# A minibinder against Thermocladium Spt5

## Sequences and site

The target, transcription elongation factor Spt5 from Thermocladium (possibly a single domain): MSETEECHFVAIRTVTGQEYNVAMIIKSRIEAMKGPSQSPNFKVPSVVVMPDMPGIVLIETELPYLATSLSQGIKHVRGVVKGKISLSELTKSFEKEVEVNVGDVVEIISGPFKGFKARVIDVNRKNGAARLEIMDASSLVPITISLQHIRRTNQ

The 88-residue starting binder: EIFLYLRLPGFNKPIVFILLPYKEEGDDTYYRLRLPDKNGKIVTFKLKVTPSGNLSLFREDNDELIEVAVSANGDFEEVRAKIEELLQ

Predicted complex (target, then binder):
């Protein structure tokens, strides 16, 4: 039951900003693996580019060697990440601390305030940012930080 | 090939899916897409494309295909919208 419901991805590292170009080359290579009069290659159902993963192209396959073979010789490819990533793992790794509300206590996870706890005083979801009051530094003015650089403290 | 920009629950920006043939049956080509809904449950979609370009979108439930959208004019926007609706 459970093994047939999982799909797996292999990550190809690229130059940031070249993800779509690399994905298109890989797509063309997959299409060329079988001639027009033969059955299509059914081993790669999708190629995925996520804007939140710069420098990564995902190939849906159960066969990791295909990612290496398909990416060989492509100018902007920097390598293939060893191993497979399940769909469940992908969704968990992209669980960002973006679901925050005014009044929440968050931890800052990057930048010069890394490690500090702060109270959310405003959230701008359109711009992906929150205005924070640093809890242990009453002399600091509120700061604005990307939602990608904070996480909830009570998850 | 089929390009879909999908807004998935829990992601900040649309994700680009380049779908490739998954199965052929007669003259029809099938594509497969597996996506998490807002609760994290994996939903499987299959898209059938005829030689004339007609689209049939199915949701797979307990090994049964349930037709959830049809586009006789090949309008992928209707397919995209239905997928996003069903993931809510």
């Amino acid at each position: 039951m459970s093994e047939t419901e999982e799909c797996h991805f292999v990550a190809i590292r690229t130059v940031t900003g070249q993800e779509y170009n690399v994905a298109m080359i890989i797509k063309s290579r997959i299409e060329a693996m079988k001639g027009p009069s033969q059955s299509p290659n059914f081993k790669v159902p999708s190629v995925v580019v996520m804007p939140d993963m710069p420098g990564i192209v995902l190939i849906e396959t159960e066969l990791p060697y295909l990612a290496t073979s398909l990416s060989q010789g492509i100018k902007h490819v920097r390598g293939v990440v060893k191993g497979k990533i399940s769909l469940s793992e992908l969704t968990k790794s992209f669980e960002k601390e973006v679901e925050v509300n005014v009044g929440d206590v968050v931890e800052i996870i990057s930048g010069p305030f890394k490690g500090f706890k702060a109270r959310v005083i405003d959230v701008n979801r359109k711009n992906g940012a929150a205005r924070l009051e640093i809890m242990d530094a009453s002399s600091l003015v509120p700061i604005t930080i990307s939602l990608q650089h904070i996480r909830r403290t009570n998850q | 090939e089929i390009f879909l920009y999908l807004r998935l629950p829990g992601f900040n920006k649309p994700i680009v899916f380049i779908l490739l043939p998954y199965k052929e049956e007669g003259d029809d080509t099938y594509y497969r897409l597996r996506l998490p809904d807002k609760n994290g449950k994996i939903v499987t979609f299959k898209l059938k494309v005829t030689p004339s370009g007609n689209l049939s979108l199915f949701r797979e439930d307990n090994d049964e295909l349930i037709e959830v959208a049809v586009s006789a004019n090949g309008d992928f926007e209707e397919v995209r919208a239905k997928i996003e609706e069903l993931l809510q």

The binder's second strand pairs with the target's strand at Val47 to Val49 through backbone hydrogen bonds. On one side lies a target helix bearing Tyr20, Ala23, Met24, Lys27 and Ile30. Elsewhere the binder meets the target's Met50 loop, Leu87, Thr91, Phe94, Glu60 and the stretch from Glu5 to Cys7.

All structures and binding effects here come from computer models, and none is measured. Each round alters the parent sequence, the best binder so far, which changes only when a variant comes out ahead.

## The Asp52 loop and the paired strand

Round 1, p.Asn12Lys, comes out ahead in the prediction. The binder's loop residue Asn12 only grazes the target's Asp52 and Gln148, whereas Lys12 makes a backbone hydrogen bond to Asp52, as does its neighbor Lys13. The loop may sit better, though backbone bonds do not imply a need for lysine's charge. The swap is carried forward.

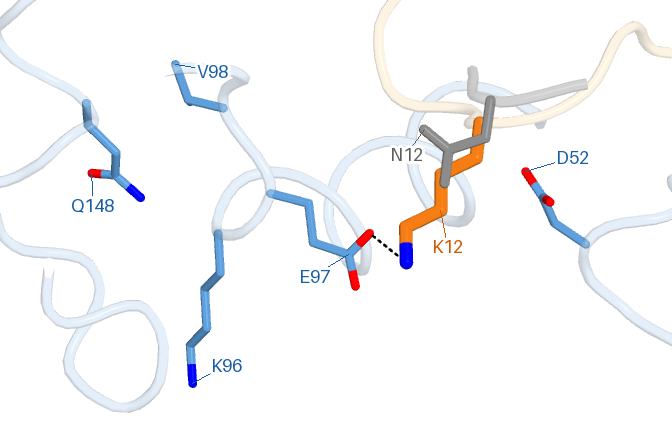
The p.Asn12Lys swap near Asp52 and Gln148, with the old side chain gray, the new one orange and target residues blue. Here and below, any dashes link polar atoms that lie close in one sampled model; the text counts only contacts that most of the models share.

In round 2, p.Ile18Val/p.Leu35Gly/p.Ile42Arg, the predicted effect is strongly negative. No reliable complex emerges, so there are no new contacts to compare. The parent's Ile18 rests against the target's Lys27 and Val47, while positions 35 and 42 make only marginal contact. A smaller side chain at 18 or a strand loosened by glycine could be responsible.

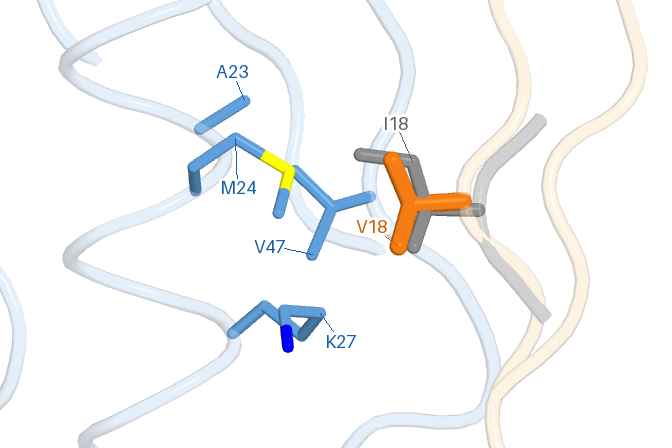
The p.Ile18Val swap beside the target's Ala23, Met24, Lys27 and Val47.

Round 3, p.Leu20Trp/p.Pro21Trp/p.Glu24Ile/p.Arg34Ser, also falls far behind in the prediction, again without a dependable binding arrangement. In the parent, Leu20 lies against the target's Ile30 and Glu31, and Arg34 hydrogen-bonds to the backbone of target Glu5. Adjacent tryptophans may crowd the loop, and serine probably lacks arginine's reach.

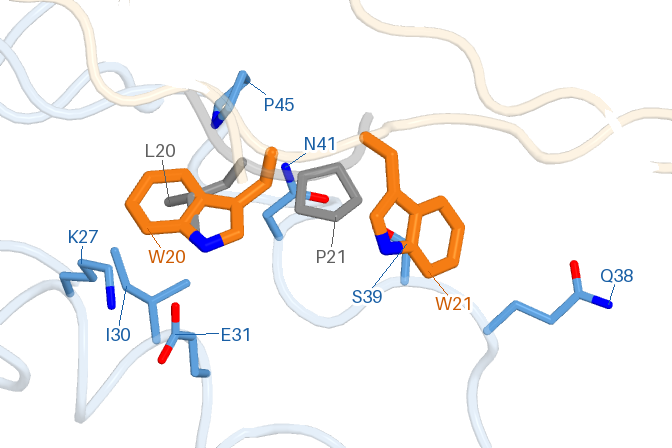
The p.Leu20Trp/p.Pro21Trp swaps with the target's Lys27, Ile30, Glu31 and Pro45.

For round 4, p.Lys13Arg/p.Ile15Val/p.Tyr22Val/p.Lys23Asp, the predicted effect is positive. Arg13 keeps lysine's contacts with the target's Pro51 and Asp52, and Val15 still meets Met50. Val22 settles against target Pro45, which the tyrosine only brushed, while position 23 has no stable partner either way. These modest changes do not single out a cause. All four swaps join the parent sequence.

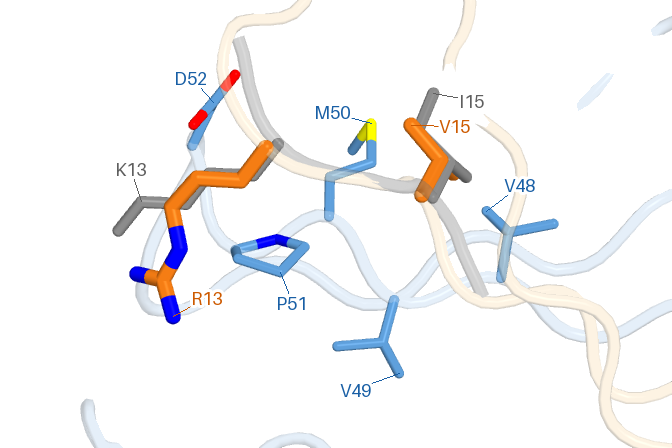
The p.Lys13Arg/p.Ile15Val swaps along the target's Val48 to Asp52.

## The flanking loops and Glu60

Round 5, p.Glu1Arg/p.Phe11Leu/p.Leu20Gln/p.Asn39Gly, lands far behind in the prediction. Arginine at position 1 gives up a salt bridge to the target's Lys27 and brings a like charge near it. Polar Gln20 keeps target Ile30 but loses Glu31 and Val44. Leu11 trades target Asp52 for Phe94, and position 39 stays off the interface. Several of these changes could contribute.

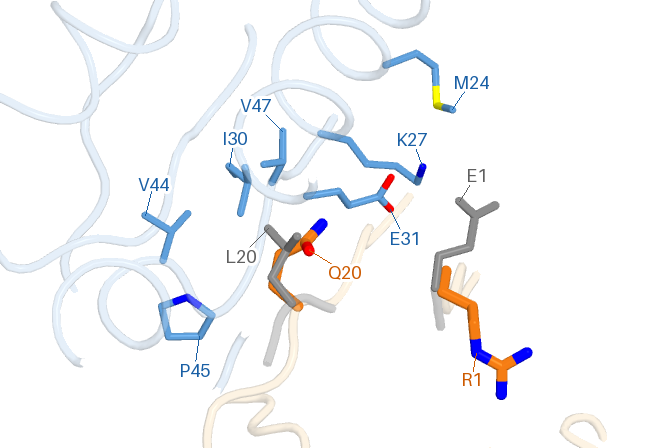
The p.Glu1Arg/p.Leu20Gln swaps near the target's Lys27, Ile30, Glu31 and Val44.

The predicted effect of round 6, p.Leu8Ala/p.Arg13Asn/p.Arg32Glu, is negative. Charge reversal on the binder's fourth strand removes the salt bridge from position 32 to the target's Glu60. Asn13 still hydrogen-bonds to target Asp52 but leaves Pro51, and the binder's Lys12 loses its backbone bond. Ala8 forfeits only a faint touch on target Leu87, so the arginine swaps seem likelier causes.

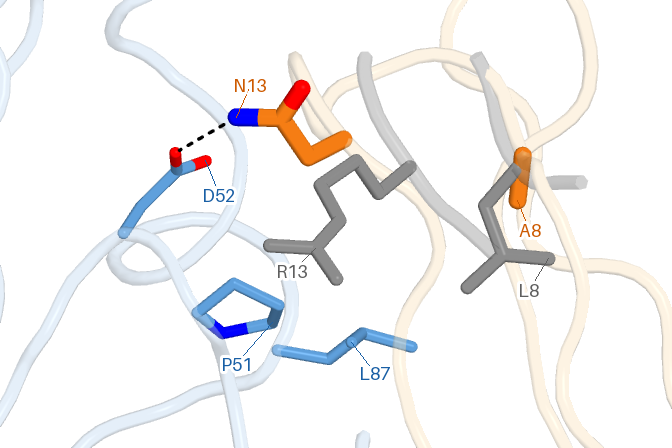
The p.Leu8Ala/p.Arg13Asn swaps with the target's Pro51, Asp52 and Leu87.

Round 7, p.Phe11Leu/p.Val16Glu/p.Phe17Leu, comes out behind in the prediction. Leu11 retains the target's Met50 and gains Phe94, but loses Asp52 and Thr91. In the paired strand, Glu16 keeps the backbone bond to target Val49 without valine's nonpolar contact, and Leu17 holds Val48 but not Leu87. The binder's Arg13 also leaves Asp52. Thinner hydrophobic coverage is a plausible explanation.

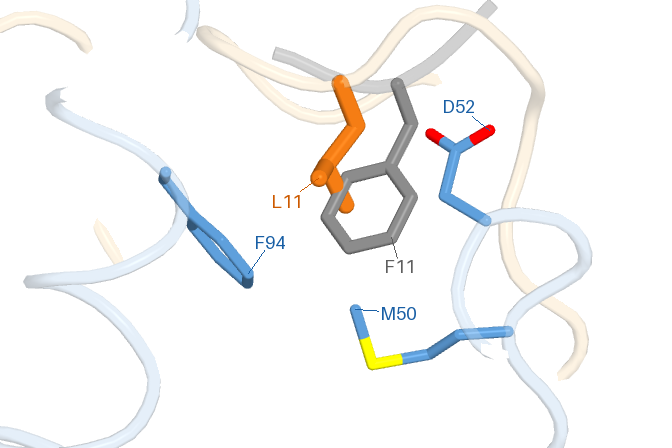
The p.Phe11Leu swap near the target's Met50, Asp52 and Phe94, with the old binder laid onto the new pose.

With p.Gly10Asp/p.Phe11Val/p.Leu20Ile in round 8, the predicted effect is again negative. Asp10 puts a negative charge beside the target's Glu95. The smaller Val11 keeps only target Thr91, and binder residues 12 and 13 lose their backbone bonds to Asp52. Ile20 preserves most of leucine's contacts, which points tentatively to the loop around position 11.

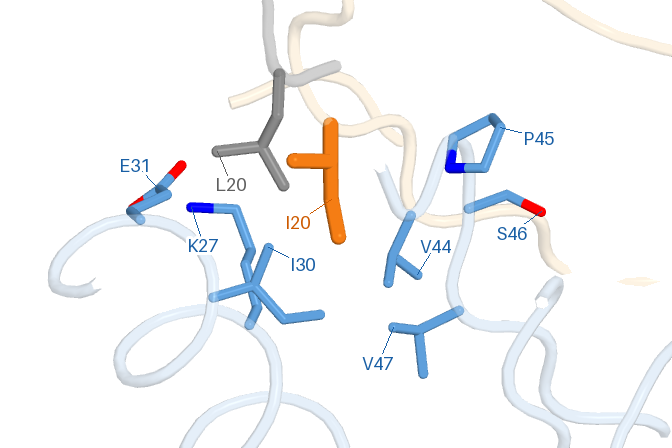
The p.Leu20Ile swap among the target's Ile30, Glu31, Val44 and Pro45.

Round 9, p.Glu24Val, finishes level with the parent sequence in the prediction and is not kept. Glu24, on the binder's third strand, has no lasting partner in this comparison, and valine merely skims the target's Phe42. The position appears peripheral.

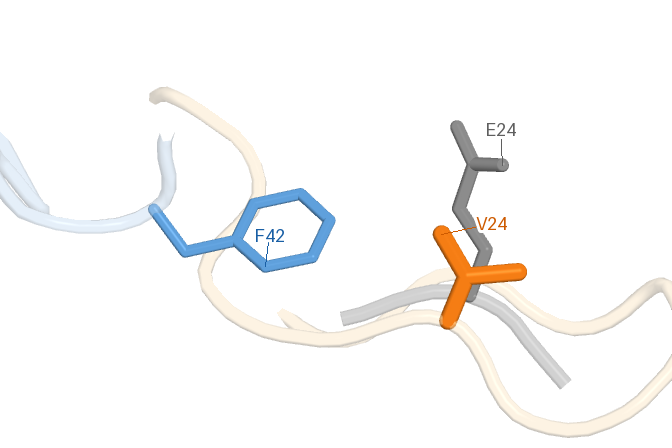
The p.Glu24Val swap next to the target's Phe42.

Round 10, p.Phe11Leu/p.Arg13Phe/p.Val15Ile, ends up behind in the prediction. Leu11 this time retains only the target's Thr91. Phe13 touches target Asp52 but loses Pro51, and neither it nor the binder's Lys12 keeps the backbone bond to Asp52. Ile15 meets target Met50 just as valine does, so the loop swaps are the more probable cause.

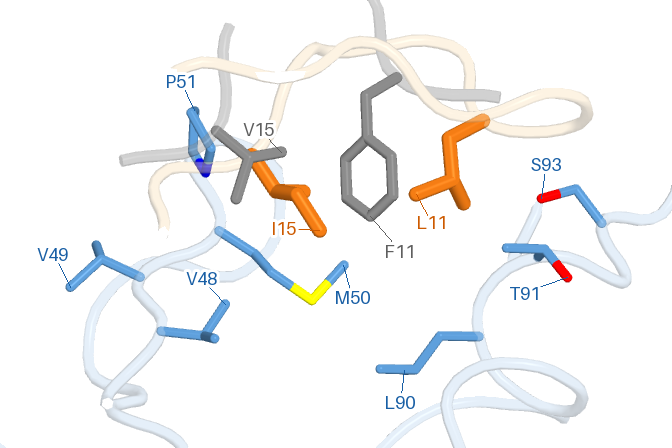
The p.Phe11Leu/p.Val15Ile swaps with the target's Val48, Met50 and Thr91.

## The Tyr20 and Leu87 surfaces

In round 11, p.Glu1Ser/p.Val16Phe/p.Pro36Val comes out ahead in the prediction. Phe16 keeps its hold on the target's Val49, and its ring extends to Tyr20. Val36 adds target Thr91 to proline's contact with Leu87, and the binder's Ile42 also reaches Leu87. Ser1 exchanges the salt bridge with target Lys27 for a hydrogen bond to Glu31. Broader nonpolar contact may outweigh the losses, which include binder Arg13's hold on Asp52, but no swap is isolated. All three are carried forward.

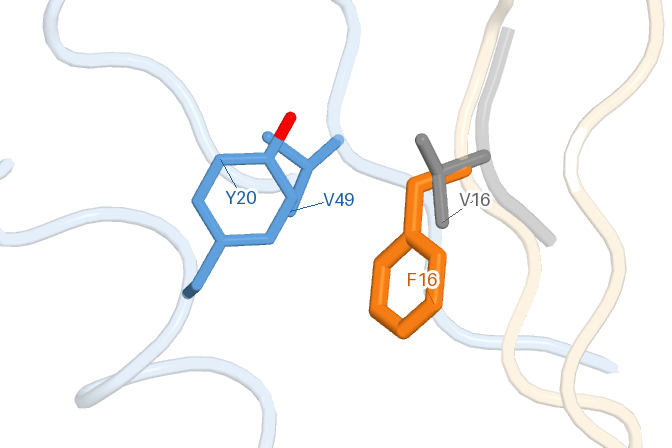
The p.Val16Phe swap beside the target's Tyr20 and Val49.

Round 12, p.Phe16Leu/p.Arg34Trp/p.Ile42Phe, has a negative predicted effect. Leu16 keeps the same partners as phenylalanine. Trp34 spreads over the target's Glu5 to Cys7 and Leu87 but loses arginine's hydrogen bonds to the backbone of Glu5 and Glu6. Phe42 shifts from target Glu6 toward Ser88 and Thr91, and the binder's Ser1 loses its bond to Glu31. Added bulk seems not to compensate for the polar losses.

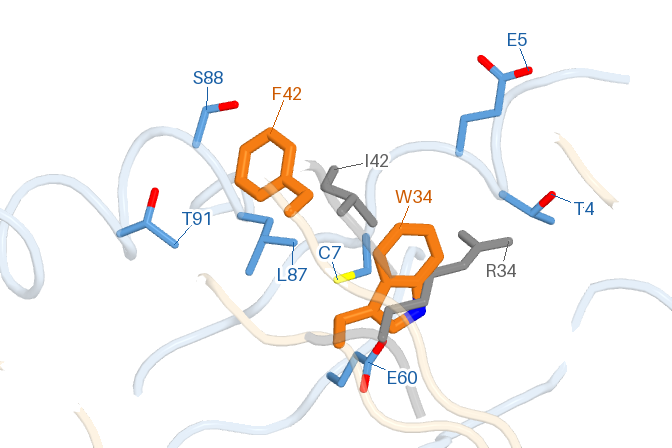
The p.Arg34Trp/p.Ile42Phe swaps near the target's Glu5, Cys7, Leu87 and Thr91.

The predicted effect of round 13, p.Tyr5Glu/p.Asp23His/p.Leu35Gln/p.Thr44Ile, is neutral, and the parent sequence stays. These binder positions touch the target faintly or not at all, before and after. The salt bridge from binder Arg32 to target Glu60 disappears without a net cost, which suggests that it is not essential.

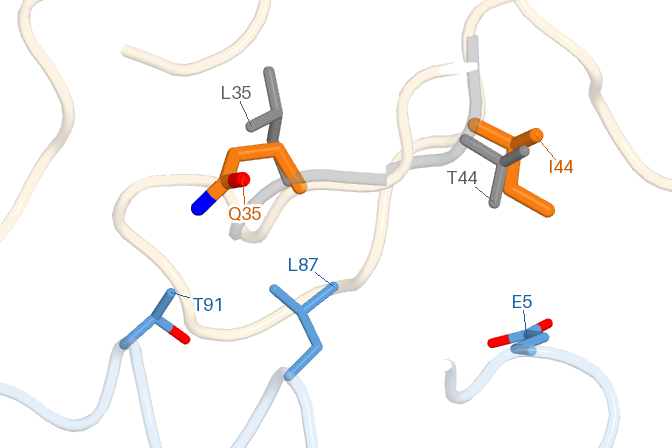
The p.Leu35Gln/p.Thr44Ile swaps with the target's Glu5, Leu87 and Thr91.

## Asp52 and the Lys27 helix

Round 14, p.Lys12Glu, leaves the prediction about unchanged and is not adopted. Glu12 loses the backbone bond to the target's Asp52 and finds no other stable partner. In this parent sequence, neither that bond nor a positive charge at position 12 appears necessary, so the contacts do not fully explain round 1.

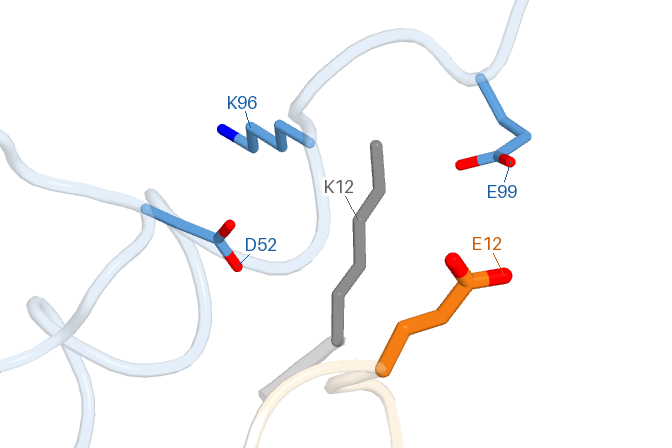
The p.Lys12Glu swap near the target's Asp52, Lys96 and Glu99.

Round 15, p.Ile18Asn, comes out behind in the prediction. Asn18 keeps the backbone bond to the target's Val47 and still touches Lys27, but loses Ala23. This lone swap shows that the side chain matters, probably because isoleucine fills a nonpolar space between the target's helix and strand that suits a polar amide poorly.

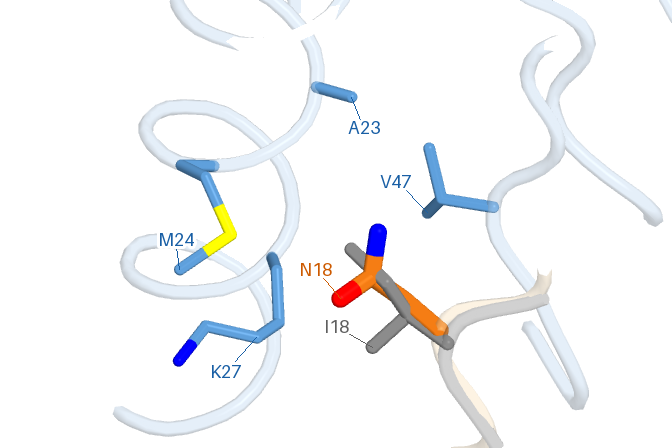
The p.Ile18Asn swap among the target's Ala23, Met24, Lys27 and Val47.

For round 16, p.Phe3Tyr/p.Gly10Lys/p.Arg32Lys/p.Leu35Val, the predicted effect is strongly negative, and no trustworthy complex forms. The parent's Phe3 lies against the target's Met24 and Lys27, where an added hydroxyl may fit badly. Replacing Gly10 could strain its loop, and lysine may meet target Glu60 less well than arginine. Without new contacts, the cause remains open.

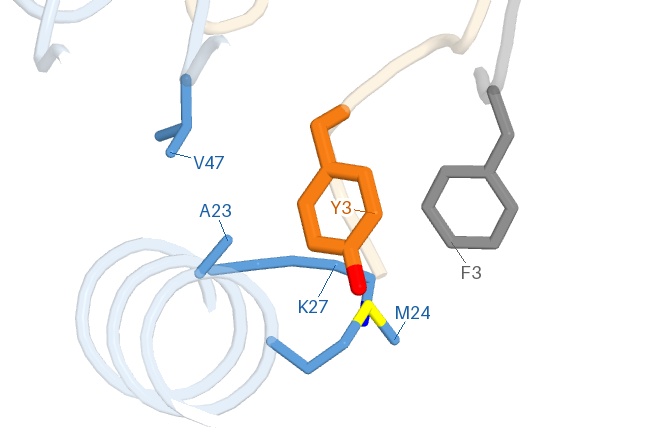
The p.Phe3Tyr variant laid onto the earlier design's pose, with the target's Ala23, Met24, Lys27 and Val47.

## The resulting interface

The best design combines the swaps from rounds 1, 4 and 11: SIFLYLRLPGFKRPVFFILLPVDEEGDDTYYRLRLVDKNGKIVTFKLKVTPSGNLSLFREDNDELIEVAVSANGDFEEVRAKIEELLQ

It comes out far ahead of the starting binder in the prediction, with a confidently modelled interface. In this model the binder's Arg13 forms a salt bridge with the target's Asp52, showing that the loop's contacts vary between predictions.

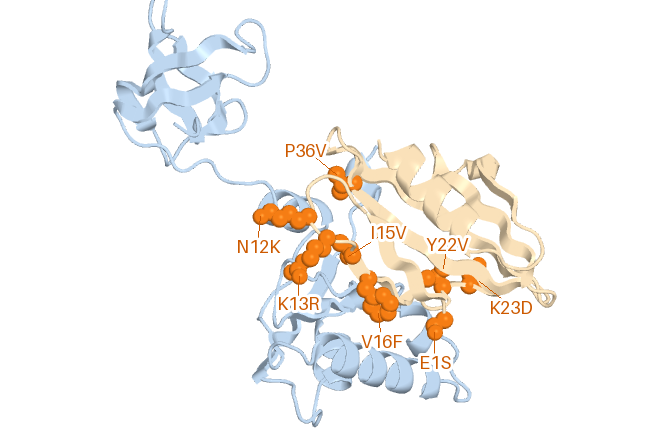
The whole final complex, with the target pale blue, the binder pale orange and side chains that differ from the start as orange spheres.

The predictions favor a binder strand that pairs with the target's Val47 and Val49 and carries hydrophobic side chains. The clearest case is Ile18, set against target Ala23, Lys27 and Val47. Evidence from combined swaps also supports a large nonpolar residue at 16 reaching target Tyr20, Phe11 over Met50, Leu20 against Ile30 and Val36 against Leu87 and Thr91. Phe3 covers target Met24 and Lys27.

At the polar edges, the predictions lean toward a long basic residue at binder position 13 near target Asp52, and toward Arg34 bonding to the backbone of Glu5 and Glu6. The bridge from Arg32 to target Glu60 is less certain, and binder positions 12 and 24 tolerate the late single swaps tried there. The predictions argue against a polar residue at 18 and, more tentatively, against shrinking Phe11, crowding the loop at 20 and 21, or placing like charges beside the target's Lys27, Glu60 or Glu95.